Engineer: A phenylalanine sits on a loop of Xanthomonas shikimate kinase, at the site our nanobody addresses.

The target sequence is: MAESVILLGPQGSGKSLNAKALRQELGLQEVIELEDLLFTFRADRLEPVGQLILTCDEQQARTWSVRWGLRVIRVEEARAQRGAAWRTQP

The starting nanobody is: QLQLVESGGGLVQAGGSLRLSCTASGSASYMGWFRQGPGKEREFVAYIYVSTGSTYYADSVKGRFTISRDNAKNTLYLQMNSLKSEDTAVYYCAANNDLLGRQPPVWGKGTRVTVSS

Computed backbone of the complex, before any changes:
Amino acid sequence: MAESVILLGPQGSGKSLNAKALRQELGLQEVIELEDLLFTFRADRLEPVGQLILTCDEQQARTWSVRWGLRVIRVEEARAQRGAAWRTQP
Amino acid sequence: QLQLVESGGGLVQAGGSLRLSCTASGSASYMGWFRQGPGKEREFVAYIYVSTGSTYYADSVKGRFTISRDNAKNTLYLQMNSLKSEDTAVYYCAANNDLLGRQPPVWGKGTRVTVSS
Repeated sequence: MAESVILLGPQGSGKSLNAKALRQELGLQEVIELEDLLFTFRADRLEPVGQLILTCDEQQARTWSVRWGLRVIRVEEARAQRGAAWRTQP
Repeated sequence: QLQLVESGGGLVQAGGSLRLSCTASGSASYMGWFRQGPGKEREFVAYIYVSTGSTYYADSVKGRFTISRDNAKNTLYLQMNSLKSEDTAVYYCAANNDLLGRQPPVWGKGTRVTVSS
């Protein structure tokens, strides 16, 4: 499986709207919204492989990036690369 | 020993506003609000990351509720505007000081909000 990738950007920046397309392009198996795991005591749901991990917080992104050596893609970088394919509306 | 005490709940008419407060006795990396309506499971409302100020809202409250924090008072706020009857719930403050999620969160005892139509 490909190494997990972190997608960083504020809520409302298009992360969730574009997550399926990015996951497929990156060859990843699932999308995990990190903020959905807060207060669940389920950090074990995060894996170093196979996941597109969404977060709105730079310190969270750094914490997991450093822990597992994961690449971080910022939403503005992803939007620039995809151009017109980037969704801004549901 | 982290303890959370909520306040600010009450009875309000639909369309009205309330501000909830939660005072923490210790440090946290992130804090949030959850709520439990009659006959429902507890559900996420909003989070805030303490050091960066990043926020995250449930779709049902986005644009109506604002989470914020006063670092000097170690107090979390939830400003609730344009209240609806479906916002009726016990609201719980929550906090955790482990970004890796390796320890369980701490919960307050809750404050009741009733929105009358």

How do they meet?

Analyst: That residue is target F39, surrounded by binder Y30, F34, Y47, A94 and P105. Binder Y49 and Y56 lie against target E35, binder T52 and S54 hydrogen-bond to target D57, and binder L99 and L100 meet the target helix carrying Q60 and W64. Numbering is sequential along each chain, not an antibody scheme. All structures and binding outcomes here are computed, not measured.

Engineer: Call the best design so far the parent. If S29->D + R102->L is the only difference, does binding stay the same?

Analyst: Yes, predicted binding is about the same, so the parent stays. Position 29 has no stable target contact either way. Leucine at 102 removes a positive charge near target R67 but only grazes target F41 and A43.

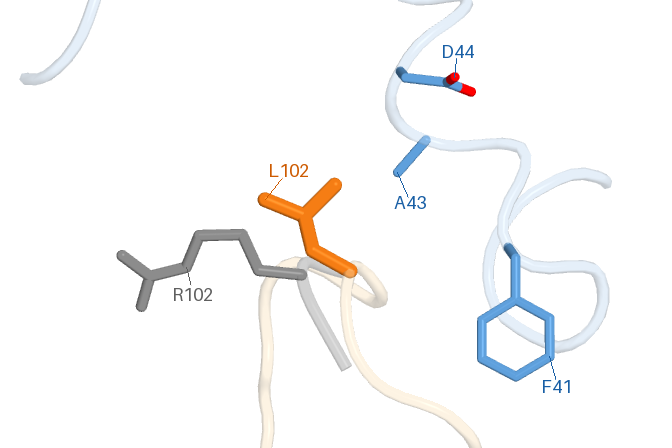
R102->L beside target F41, A43 and D44, with the old side chain gray, the new one orange and target residues blue. Dashes in these pictures mark polar contacts in a single prediction; the text follows the consensus of the predictions, so the two can differ.

Engineer: Is the L100->A + G101->T design a worse binder than the parent?

Analyst: Yes, it is predicted to be far worse, with no reliable placement on the target. Alanine probably cannot cover target W64 as L100 does, and threonine adds a branched side chain near target F41 and A43. Either could be responsible.

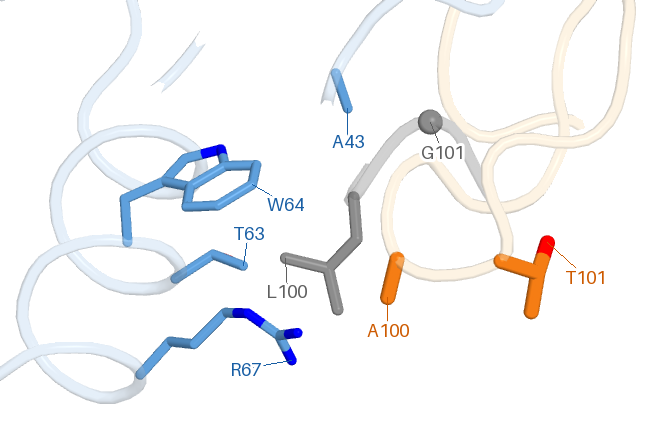
L100->A + G101->T overlaid on the parent's pose, with target A43, T63, W64 and R67.

Engineer: Quick check on Y47->R + L99->Y: gain, loss or wash?

Analyst: A large predicted loss, with no convincing binding mode. Y47 rests against target E35, L38 and F39, so arginine may bring charge too near the two hydrophobic residues. L99, which meets target Q59 and Q60, changes too, so the effects are entangled.

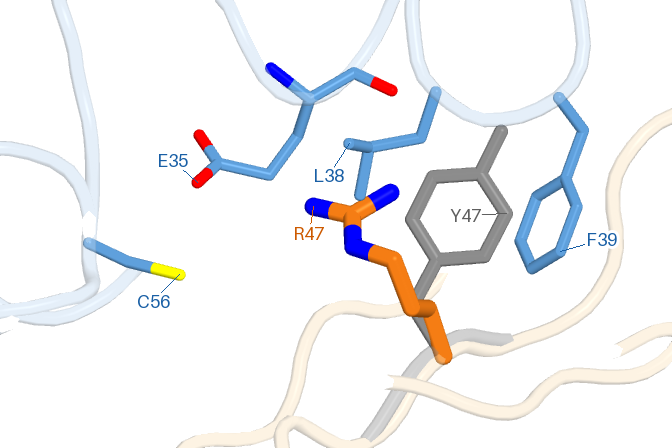
Y47->R overlaid on the parent's pose, with target E35, L38, F39 and C56.

Engineer: Y30->T + T55->A: good idea or bad idea for binding?

Analyst: Bad idea; predicted binding drops. Y30 covers target L38 and F39, while the shorter threonine reaches only F39. Position 55 skims target Q11 and C56 either way, making the lost L38 contact the likelier cause.

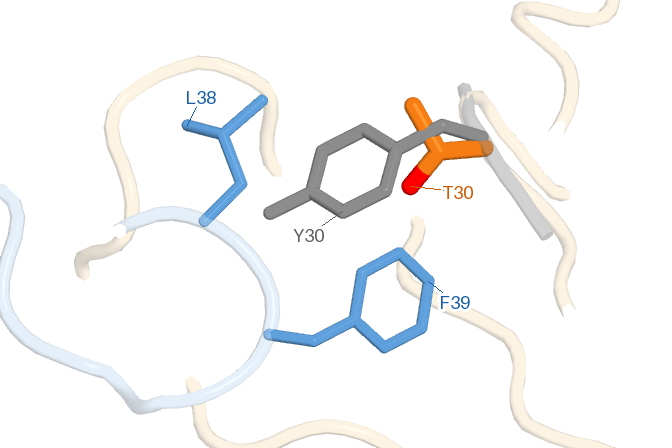
Y30->T beside target L38 and F39.

Engineer: I need a binder at least as good as the parent. Does Y56->K + P104->Y clear that bar?

Analyst: No, it is predicted to fall far short, and its placement is uncertain. Y56 lies against target Q11, E35 and C56 and hydrogen-bonds to target E33. Lysine suits that acidity but may be a poor substitute for a flat ring. Replacing P104 could also disturb its contact with target F41.

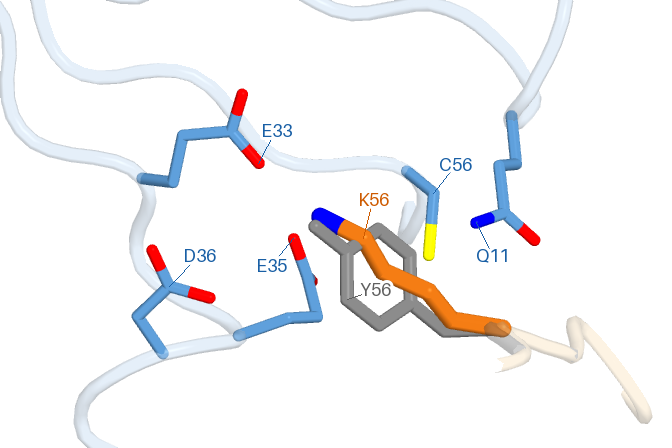
Y56->K overlaid on the parent's pose, with target Q11, E33, E35, D36 and C56.

Engineer: With only Y49->P + Y56->G changed, does binding hold?

Analyst: No, computed binding falls steeply, leaving no dependable pose. Both rings against target E35 disappear, including the one that hydrogen-bonds to it and reaches target L38, D57 and Q60. Proline may also distort the binder's backbone.

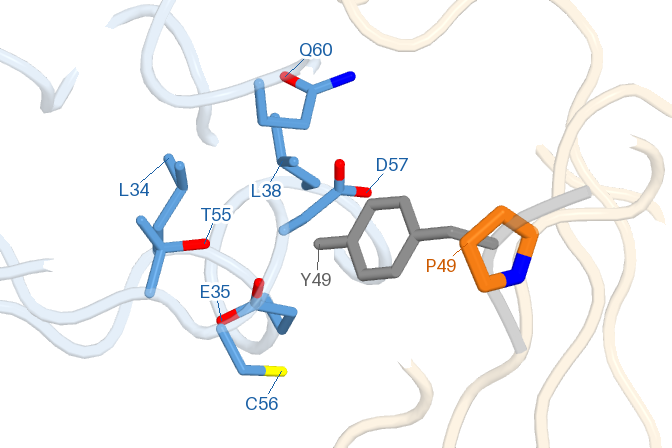
Y49->P among target L34, E35, L38, T55, C56, D57 and Q60.

Engineer: Does T52->S + G101->Q bind worse than the parent?

Analyst: No, it is predicted to bind better and becomes the parent. S52 keeps the hydrogen bond to target D57, while Q101 reaches target L38 and A43, plausibly filling space glycine leaves empty. Elsewhere, binder Y49 and S54 gain hydrogen bonds, while S51 and L99 each lose one. Neither replacement can take sole credit.

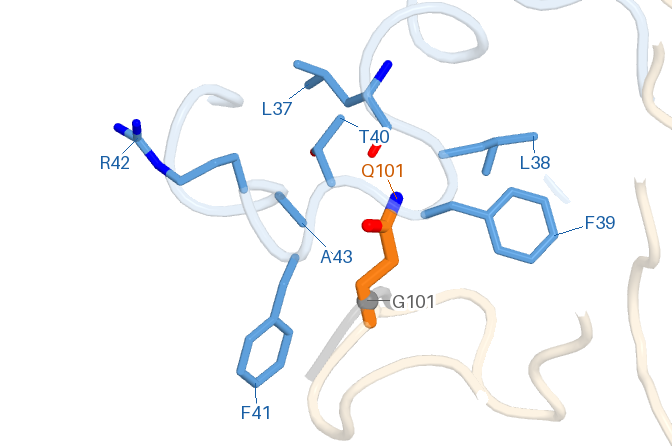
G101->Q beside target L37, L38, F39, T40, F41, R42 and A43.

Engineer: S52->T + Q101->Y: gain, loss or wash?

Analyst: A large modelled loss, with no trustworthy pose. Threonine at 52 already bonds to target D57 in the starting design, so suspicion falls on tyrosine, perhaps too bulky for glutamine's place against target L38 and A43.

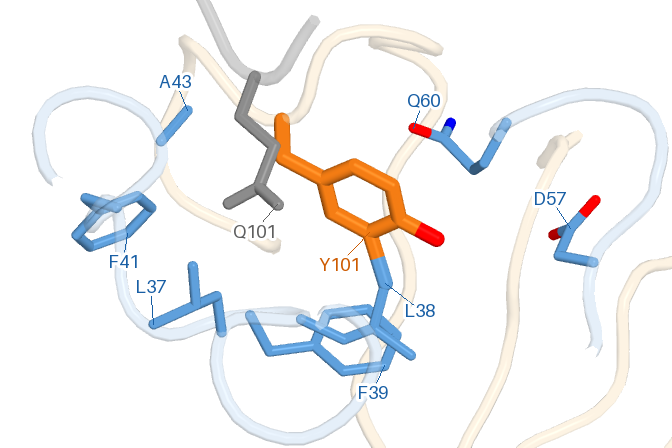
Q101->Y with target L37, L38, F39, F41, A43, D57 and Q60.

Engineer: Is Y49->K + Y56->H a good idea for binding?

Analyst: A bad one; expected binding drops sharply, and no clear pose emerges. Y49 hydrogen-bonds to target E35 and Q60, and Y56 covers target Q11, E33, E35 and C56. Positive charge near this acidic surface apparently cannot make up for losing both tyrosines.

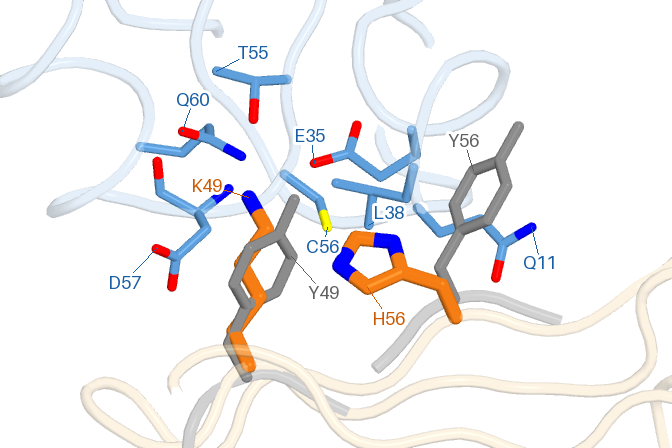
Y49->K + Y56->H overlaid on the parent's pose, with target Q11, E35, L38, T55, C56, D57 and Q60.

Engineer: Does Y47->L + L100->M at least match the parent?

Analyst: Yes, it surpasses it in the predictions, and both replacements carry forward. L47 still contacts target E35, L38 and F39, though it gives up tyrosine's hydrogen bond to the L38 backbone. M100 keeps target T63 and W64 and adds R67. Its longer reach may help, as may leucine's fit, even though binder Y49 and S54 each lose a hydrogen bond.

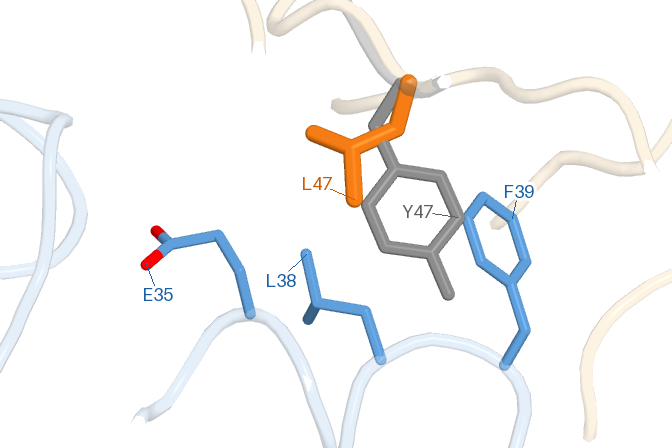
Y47->L beside target E35, L38 and F39.

Engineer: If R102->I + Q103->W is the only difference from this parent, is binding unchanged?

Analyst: No, predicted binding decreases. Both positions merely brush target F41 before and after, so the contacts do not explain the decline.

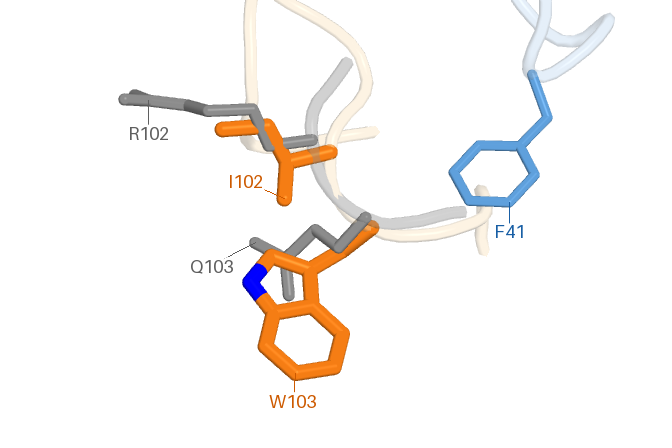
R102->I + Q103->W beside target F41.

Engineer: Is the R102->S + P104->G design worse than the parent?

Analyst: Yes, it is computed to be worse. S102 has no stable target contact, and G104 loses most of proline's contact with target F41. Binder N96 gains contacts, but L99 shifts from target Q59 and Q60 to L37, and M100 loses target T63. Glycine may loosen a loop that proline holds in shape.

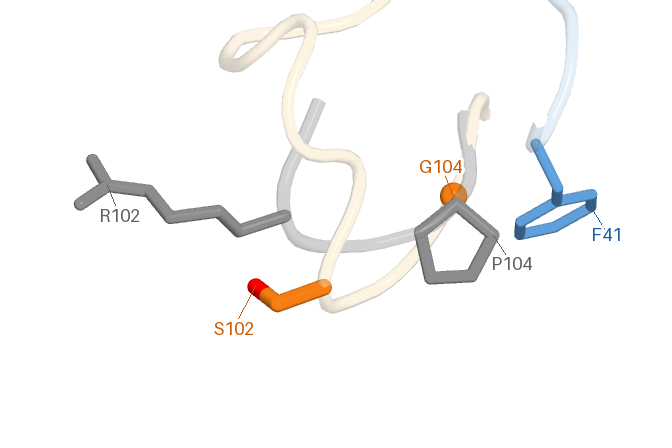
R102->S + P104->G beside target F41.

Engineer: Quick check on Y30->W + Q101->Y: gain, loss or wash?

Analyst: A large predicted loss. W30 keeps target L38 but loses F39, which also parts from binder A94 and P105. Y101 trades target A43 and a hydrogen bond to the F41 backbone for target L34 and a bond to Q60. The larger rings seem to disrupt the fit around the target loop.

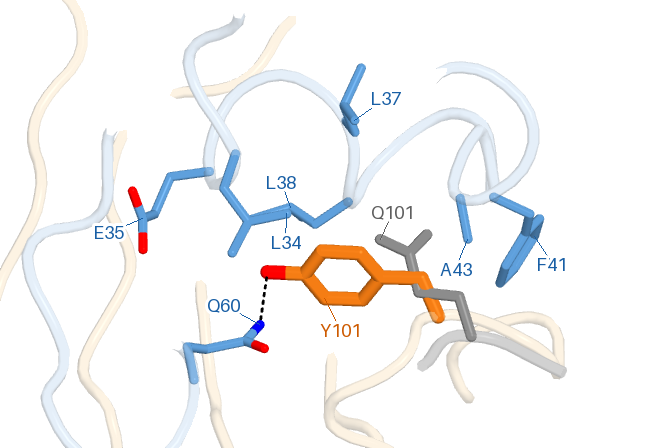
Q101->Y with target L34, E35, L37, L38, F41, A43 and Q60.

Engineer: Y49->N + A94->I: good idea or bad?

Analyst: Bad; modelled binding drops a long way. N49 hydrogen-bonds to target D57 and Q59 but gives up E35, L38, C56 and Q60, and binder S52 loses its bond to D57. Position 94 touches target F39 either way. The new polar bonds probably cannot replace tyrosine's broad coverage, though isoleucine's bulk may also hurt.

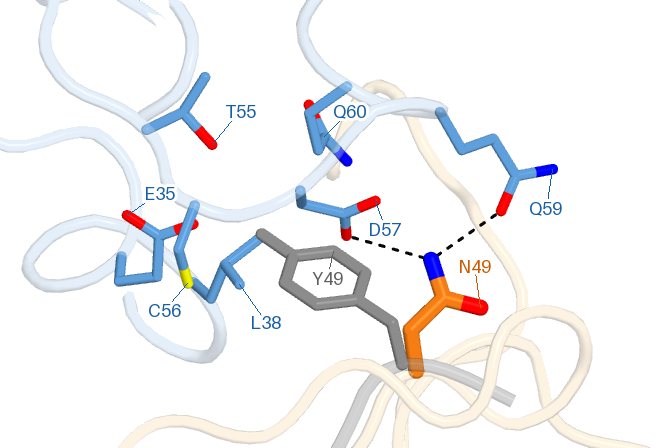
Y49->N among target E35, L38, T55, C56, D57, Q59 and Q60.

Engineer: Does S52->G + R102->A clear the bar the parent sets?

Analyst: No, it is predicted to fall far short, without a reliable pose. Glycine removes the hydroxyl that bonds to target D57. That is the likelier cause, since R102 hardly meets target F41 and other designs replace it while keeping a pose.

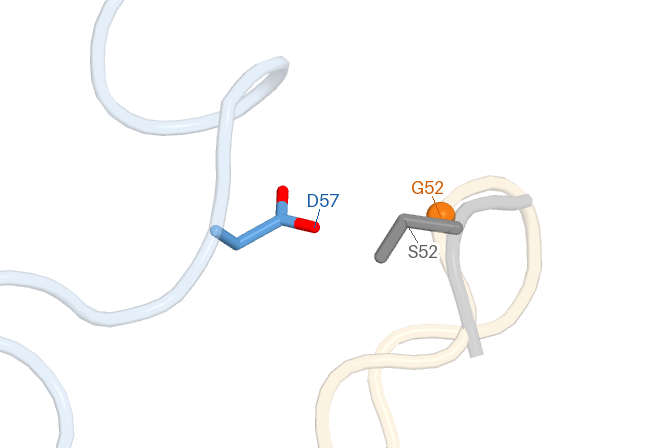
S52->G overlaid on the parent's pose, with target D57.

Engineer: With just A95->M + L99->Y, does binding remain the same?

Analyst: Yes, predicted binding is about equal, and the parent stays. Position 95 remains at the fringe of target F39. Y99 keeps target Q59 and Q60 and adds T63, and binder Y49 regains its bond to Q60, yet these extra contacts bring no clear benefit.

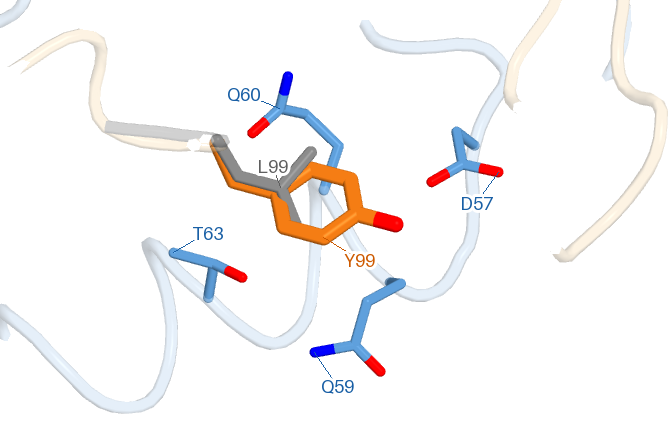
L99->Y beside target D57, Q59, Q60 and T63.

Engineer: Is Q101->T + P105->A a weaker binder than the parent?

Analyst: Yes, it is expected to be weaker. Threonine seems too short to keep glutamine's contacts with target L38, A43 and the F41 backbone. A105 retains little of proline's contact with target F39, and binder W107 loses that ring too. Both replacements may contribute.

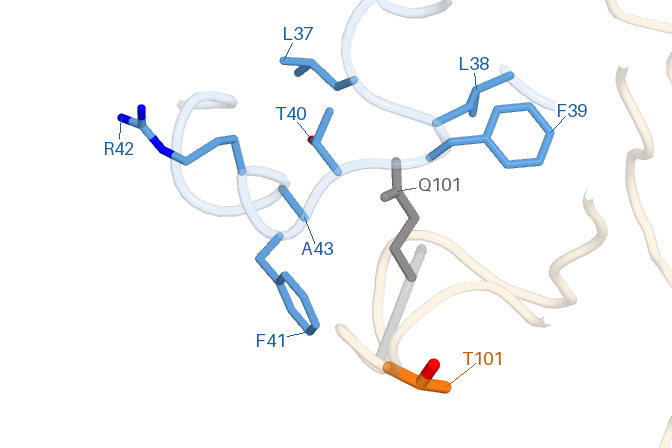
Q101->T beside target L37, L38, F39, T40, F41, R42 and A43.

Engineer: A95->Y + P104->Y: gain, loss or wash?

Analyst: A predicted loss. Position 95 still only grazes target F39, Y104 meets target F41 as proline does, and binder Q101 gains a bond to the F39 backbone. The contacts leave the loss unexplained, though proline's rigidity may matter.

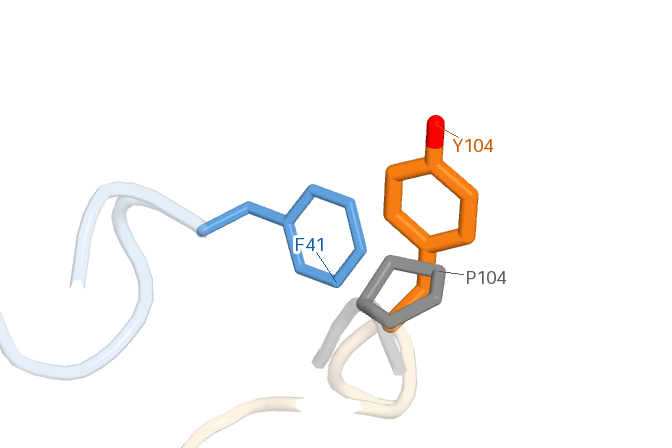
P104->Y beside target F41.

Engineer: Which design comes out best overall?

Analyst: The one carrying Y47->L + T52->S + L100->M + G101->Q. It is predicted to bind far better than the start, with a confidently modelled interface.

Its sequence is: QLQLVESGGGLVQAGGSLRLSCTASGSASYMGWFRQGPGKEREFVALIYVSSGSTYYADSVKGRFTISRDNAKNTLYLQMNSLKSEDTAVYYCAANNDLMQRQPPVWGKGTRVTVSS

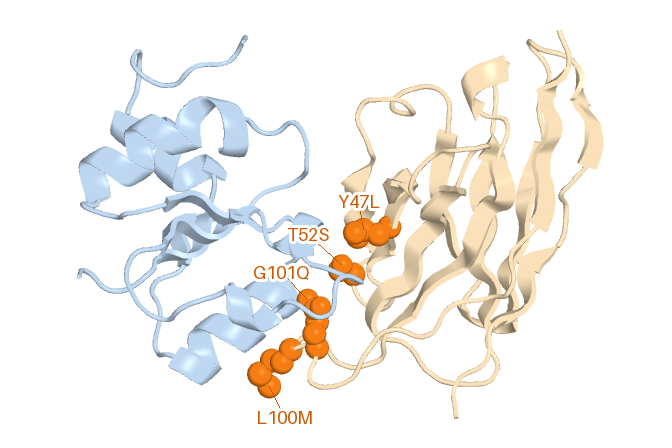
The final complex, with the target pale blue, the binder pale orange and side chains that differ from the start as orange spheres.

Engineer: What does this target want from a binder?

Analyst: The predictions favor a hydrophobic cradle for target F39, built from binder Y30, F34, L47, A94, P105 and W107, with P104 against target F41. Around target E35 they favor the broad rings and hydroxyls of Y49 and Y56, and beside target D57 a small hydroxyl side chain at 52.

Glutamine suits binder position 101, where it can lie against target L38 and A43 while bonding to the F41 backbone. Along the target helix, leucine or tyrosine serves at binder 99, and a long hydrophobic side chain such as methionine at 100.

Because the replacements come in pairs, these individual preferences are inferences. The predictions argue against trading Y49 or Y56 for small or charged residues, putting arginine at 47, removing the hydroxyl at 52, shrinking 100, or placing threonine or tyrosine at 101. They also disfavor resizing Y30 or replacing P104 and P105, which line the target's aromatic loop.